# Fitting a minibinder to a Streptomyces thioesterase family protein

How do you cover a surface that mixes greasy side chains, charges and exposed backbone? Burying hydrocarbon is usually favourable, but polar groups that lose their water need new partners. A site on a Streptomyces thioesterase family protein poses this problem for a 63-residue minibinder.

Target sequence: MTEPLPLLRQQVRPEWIDYNGHMSEAFYVLVFGYATDAMMIETGLHAGYRESTGCSLYTVEAHVRYLNDVPEGAHLAVRTRLLGADAKKARFTHEMYVVEDAEAAPAPDAAPVATTELLALHVDQNAGRSAPFPDEIRARLTGLVEDAPAWAGRSIAAVGG

Starting binder: SEEEDMKAINFVKKELEDLGFEVLMAQAAEEGTALALARDKDTGDRYVVLYNSDFGRLTIVKM

Predicted complex (target, then binder):
């Protein structure tokens, strides 16, 4: 059994709150970015990797759904799922949940307050072009792949499943 | 650091301008991330853009 990706945990900061008392859309994307960073660390695509290889991930497609408001001071947990990886690309999702405190996990049937589905390309930033993942990183990514969540499966299945 | 934050902000501004975006706002975010709001000069569409300077990750999300 592969080790699961850990939840990204974040408390909503006061400066993220708009006039309505809720987190604005840009900061949902920011928190999703933190979750992507955590996945990159867990799969070896960390700062040392970028420094030694000049490679990283660029988003080529992203779909975000904002399903519910997030109030000031909320505790967030973000679940990340790898949906697939090939020689140069990775597909993954994030689901954002409001949880009771910094240590709580979402209930098994909890509804996310936002979701995102991303397709990212492995890019050699020095060459300005895509590059294949090293074998060990690709193996780590593919070892983490799991079934798509119900909300994502149709779009992903249509592209190539 | 403040120096790394400004480097990340300047990088994302330059990259977006080179790609044909008008940068509406850019600021440092936690953990070395630059956050920008951008408008595609051709379509007028707006985007949230994230750049993590430590990893070199660039994320562009249409609003």

Every structure and binding outcome here is a computer prediction, with nothing measured. Each variant is made from the current lead, initially the starting binder, and replaces it only if it fares better. Residues belong to the binder unless marked as the target's.

1. Does F55W+R57F tend to improve or spoil predicted binding? It spoils it badly. In the current lead, loop residue F55 rests against target D37, I41, H46 and A47, while R57, on the fourth strand, forms a salt bridge with target D37. The variant cannot be placed reliably, so crowding by the new rings and loss of the charge pair are only possible explanations.

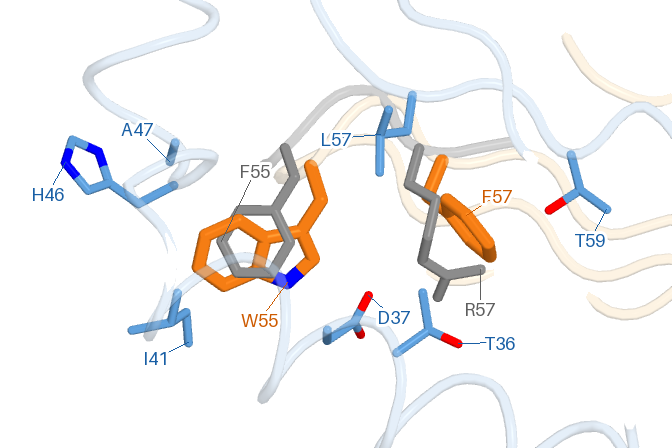
F55W+R57F near target D37, I41 and H46, with old side chains gray, new ones orange and target residues blue. Only one of the repeated predictions is pictured each time, with dashes for its possible hydrogen bonds; the discussion ignores those that don't recur across predictions.

2. How does L50F+Y51L affect the computed favourability of binding? It goes down sharply. On the third strand, L50 meets target V29 and L30, and Y51 hydrogen-bonds to target R50. The new contacts are uncertain, but phenylalanine may fit poorly, and leucine has no side-chain group for that hydrogen bond.

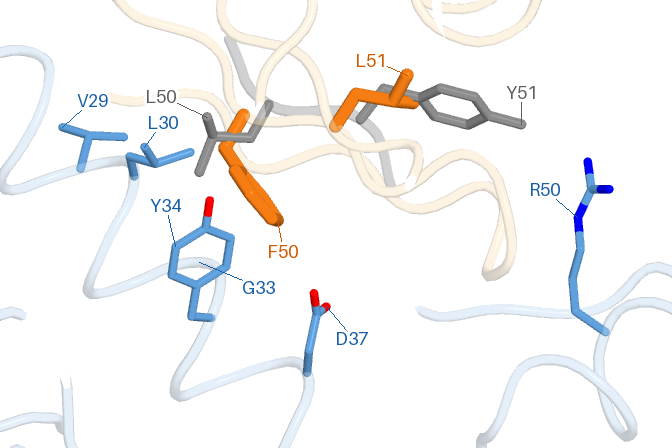
L50F+Y51L beside target V29, L30 and R50.

3. Does A29G+E30F improve binding, or is it a liability? It is a predicted liability. On the first strand, A29 touches target L30 and E30 lies against target Y34. No dependable arrangement emerges afterwards. Glycine removes a packing methyl group and may loosen the strand, while phenylalanine replaces a charge with a bulky ring.

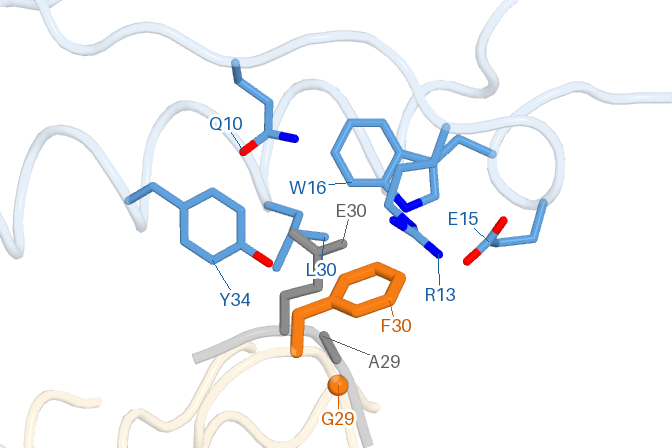
A29G+E30F with target R13, L30 and Y34.

4. In the model, does F55Y+I60L tighten or loosen the complex? It loosens it. Tyrosine adds a hydroxyl where F55 nestles against target I41 and A47, perhaps burying a polar group without a partner. I60, on the fourth strand, only grazes target T59 and A62, but with the new geometry unresolved, either change could be responsible.

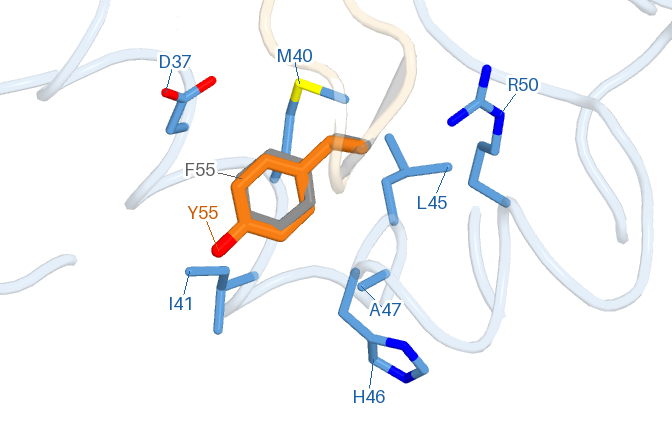
F55Y among target D37, M40, I41 and A47.

5. Is D54K+R57Y expected to improve binding or spoil it? It is expected to spoil it. Loop residue D54 only brushes target A47 and R50, though lysine could bring a repelling charge near that arginine. Tyrosine also cannot keep R57's salt bridge to target D37. Both reasons are tentative, since the variant's placement is unclear.

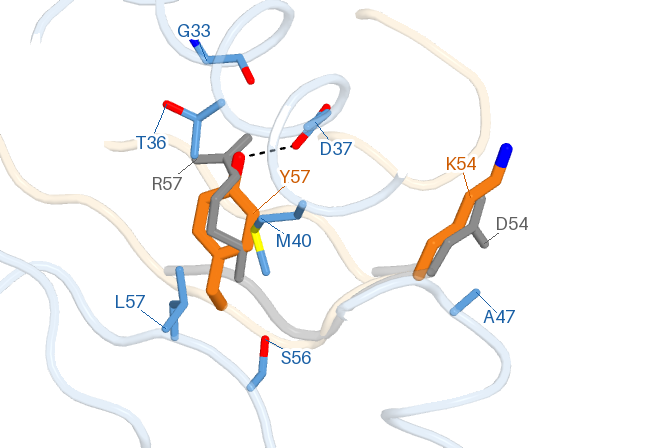
D54K+R57Y near target D37, M40 and A47.

6. What happens to the predicted favourability of binding with T33I+G56E? It falls steeply. T33, on the second strand, scarcely reaches target L30 and Y34, whereas G56 opens the fourth strand with backbone hydrogen bonds to target S56 and Q125. Such a close approach may leave little room for glutamate, although there is no trustworthy structure to confirm it.

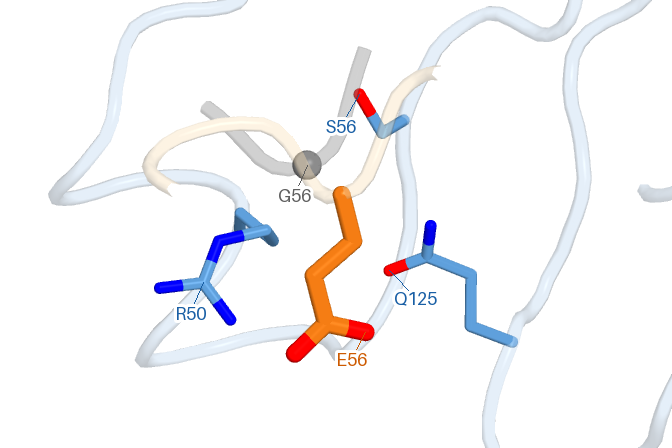
G56E beside target R50, S56 and Q125.

7. Is R57L+L58M an asset or a liability? It is a liability for modelled binding. L58 pairs its backbone with target L57 and T59, as neighbouring strands do in a sheet, and leans on target Y58. The variant's contacts are unsettled. Flexible methionine may support this pairing less well, and leucine at 57 offers target D37 no polar partner.

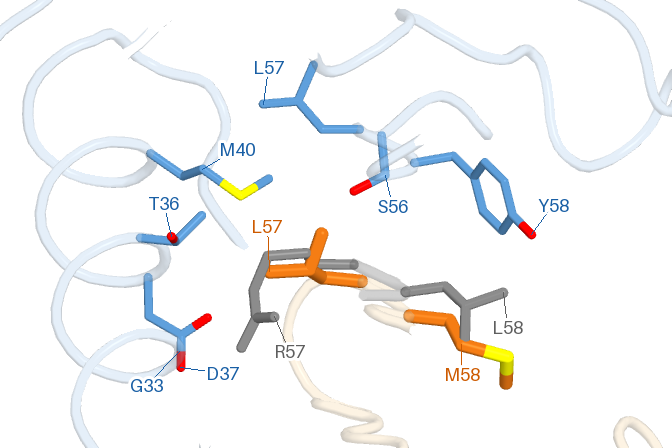
R57L+L58M with target D37, L57 and Y58.

8. Does E15L+R57S tighten or loosen the modelled complex? It tightens it, and this variant becomes the current lead. S57 keeps the contact with target M40 and the backbone hydrogen bond to target S56, while giving up arginine's contacts with target G33, T36 and D37. The salt bridge is therefore dispensable here. Position 15, in the helix, has no steady target contact before or after. The contacts do not explain the gain, and neither change can take sole credit.

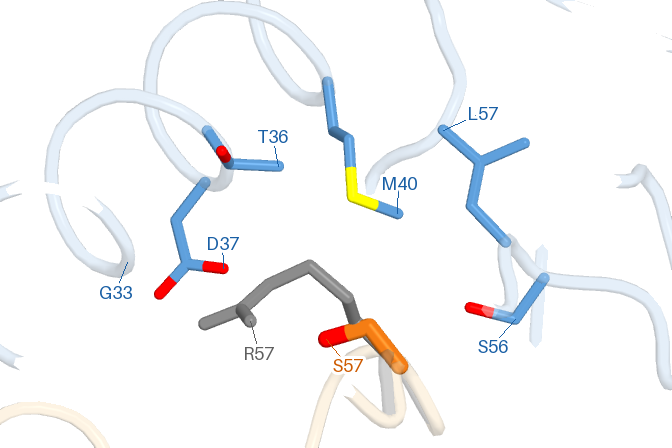
R57S near target D37, M40 and S56.

9. Would Q27V+T59N tend to improve or spoil binding? The prediction is that it spoils it severely. On the fourth strand, N59 still touches and hydrogen-bonds to target T59, as threonine does. First-strand position 27 loses a faint contact with target F27, and V61 loses its packing against target V64. These modest differences may reflect a shifted fit, but hardly explain so large a drop.

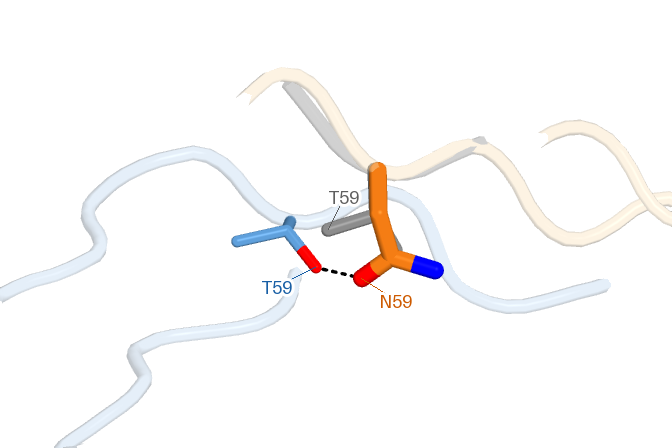
Binder change T59N beside target T59.

10. How is the computed favourability of binding affected by Y51N+I60R? It drops a long way. In the current lead, Y51 only skims target R50, and I60 is similarly peripheral to target T59 and A62. Yet the variant finds no convincing placement. The old contacts say little about why, though losing two good strand-forming residues might weaken the binder's own sheet.

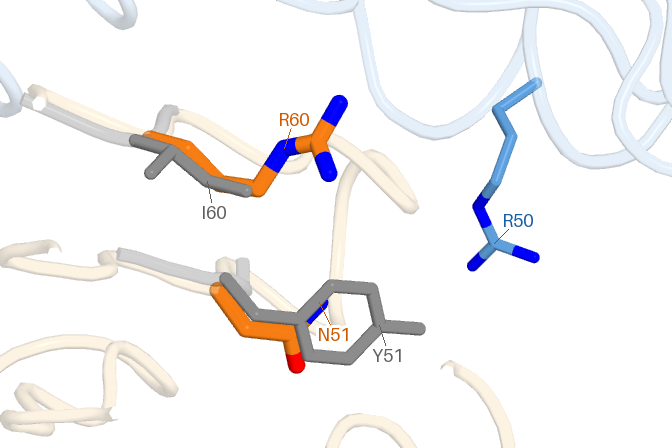
Y51N+I60R with target R50.

11. Does N52K+S57T help predicted binding, or is it a liability? It is a serious liability. N52, on the third strand, lightly touches target D37, and S57 sits against target M40. Lysine might seem a natural partner for the aspartate, but no reliable complex shows them pairing. Its length or threonine's extra methyl group could disturb the fit.

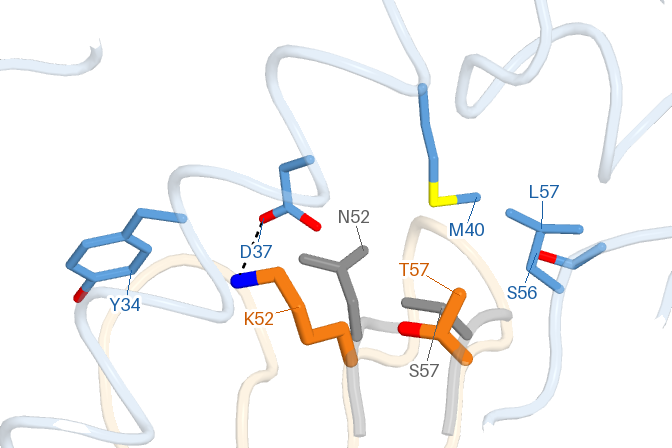
N52K+S57T near target D37, M40 and S56.

12. In the model, is the complex tighter or looser with V48L+G56T? It is much looser. V48, on the third strand, covers target A26 and V29, while the G56 backbone bonds to target Q125. Their replacements cannot be positioned with confidence. A second setback involving G56 suggests a need for glycine's small size or flexibility, though leucine's shape may also matter.

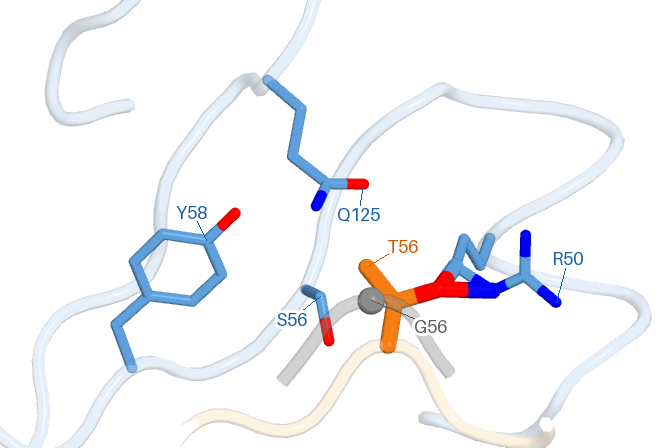
G56T beside target S56, Y58 and Q125.

13. Does V48M+L58S tend to improve or spoil computed binding? It spoils it greatly. Serine could still make L58's backbone bonds, but lacks the hydrocarbon that lies against target Y58. Methionine puts a longer, floppier chain where V48 meets target A26 and V29. Either could hurt, and the resulting arrangement is uncertain.

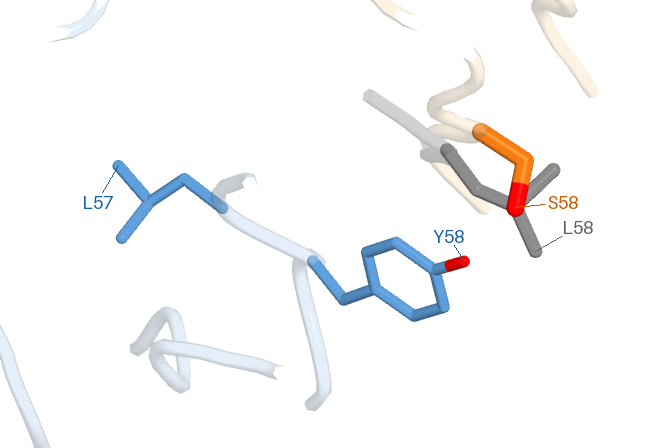
L58S with target L57 and Y58.

14. Which way does L37F+F55L move the predicted favourability of binding? It goes up, and both changes join the current lead. On the second strand, F37 packs against target A26, which leucine hardly reaches. L55 retains contact with target D37, I41, H46 and A47, so this patch does not require a ring. Nearby, E30 trades a salt bridge with target R13 for contact with target Y34, L50 exchanges target V29 for target G33 and Y34, and A29 leaves target L30. Better hydrophobic fit at either changed position could underlie the gain.

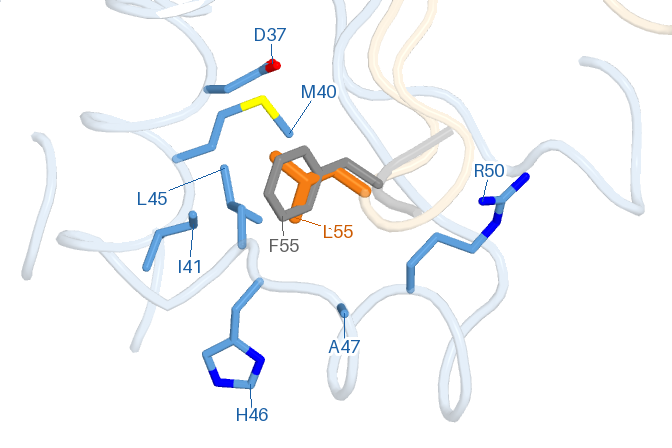
F55L among target D37, I41, H46 and A47.

15. Does V48I+M63R improve binding, or is it a liability? It improves predicted binding and becomes the current lead. Isoleucine keeps valine's branching and its contacts with target A26 and V29, while also reaching target E25. At the chain's end, R63 forms a salt bridge with that same glutamate, where methionine has no lasting contact. A29 regains target L30, L50 returns to target V29 from target G33 and Y34, and T59 leaves target G33. Added packing and charge pairing may both contribute.

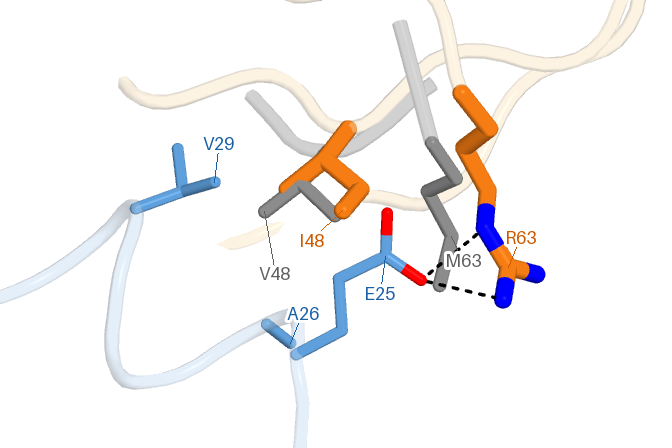
V48I+M63R beside target E25, A26 and V29.

16. Does L35K+V61P tighten or loosen the computed complex? It loosens it drastically. L35, on the second strand, covers target A26 and F27, and V61, on the fourth, meets target V29 and V64. The variant has no well-defined placement. Lysine would bring charge to a greasy patch, while proline lacks a backbone NH and may distort the strand.

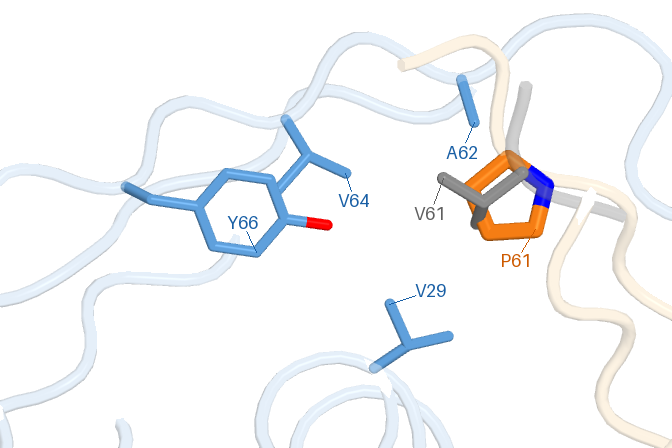
V61P laid onto the earlier design's pose, near target V29, A62 and V64.

The best design overall is variant 15, which carries E15L+L37F+V48I+F55L+R57S+M63R. It has a confidently modelled interface and is predicted to bind far better than the starting binder.

Final sequence: SEEEDMKAINFVKKLLEDLGFEVLMAQAAEEGTALAFARDKDTGDRYIVLYNSDLGSLTIVKR

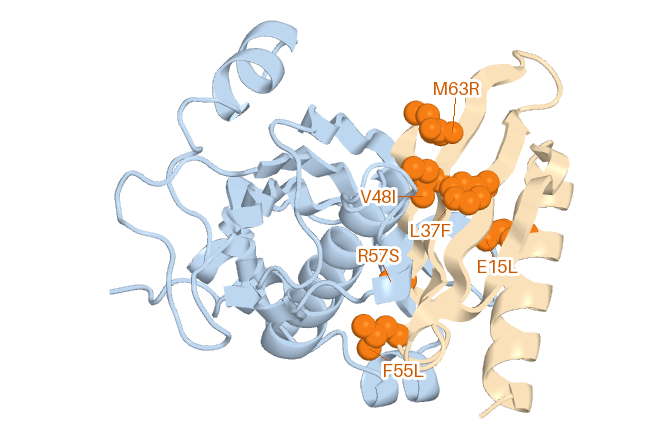
The whole final complex, with the target pale blue, the binder pale orange and side chains that differ from the start as orange spheres.

What, then, does this target want? The predictions favour a strand that pairs with its backbone, with L58 bonding to target L57 and T59 while covering target Y58. Just before it, they favour glycine at 56, a small serine at 57, and leucine at 55 against target M40, I41 and A47. Hydrophobic side chains at A29, L35, F37, I48, L50 and V61 cover the patch formed by target A26, F27, V29, L30 and V64. Polar partners complete the final model: E30 and R63 pair with target R13 and E25, Y51 bonds to target R50, and N52 and S57 bond to target D37.

The predictions disfavour variants with larger rings at 55, a side chain at 56, methionine or serine at 58, lysine at 35 or proline at 61. Because the changes all come in pairs, these preferences for individual positions remain inferences.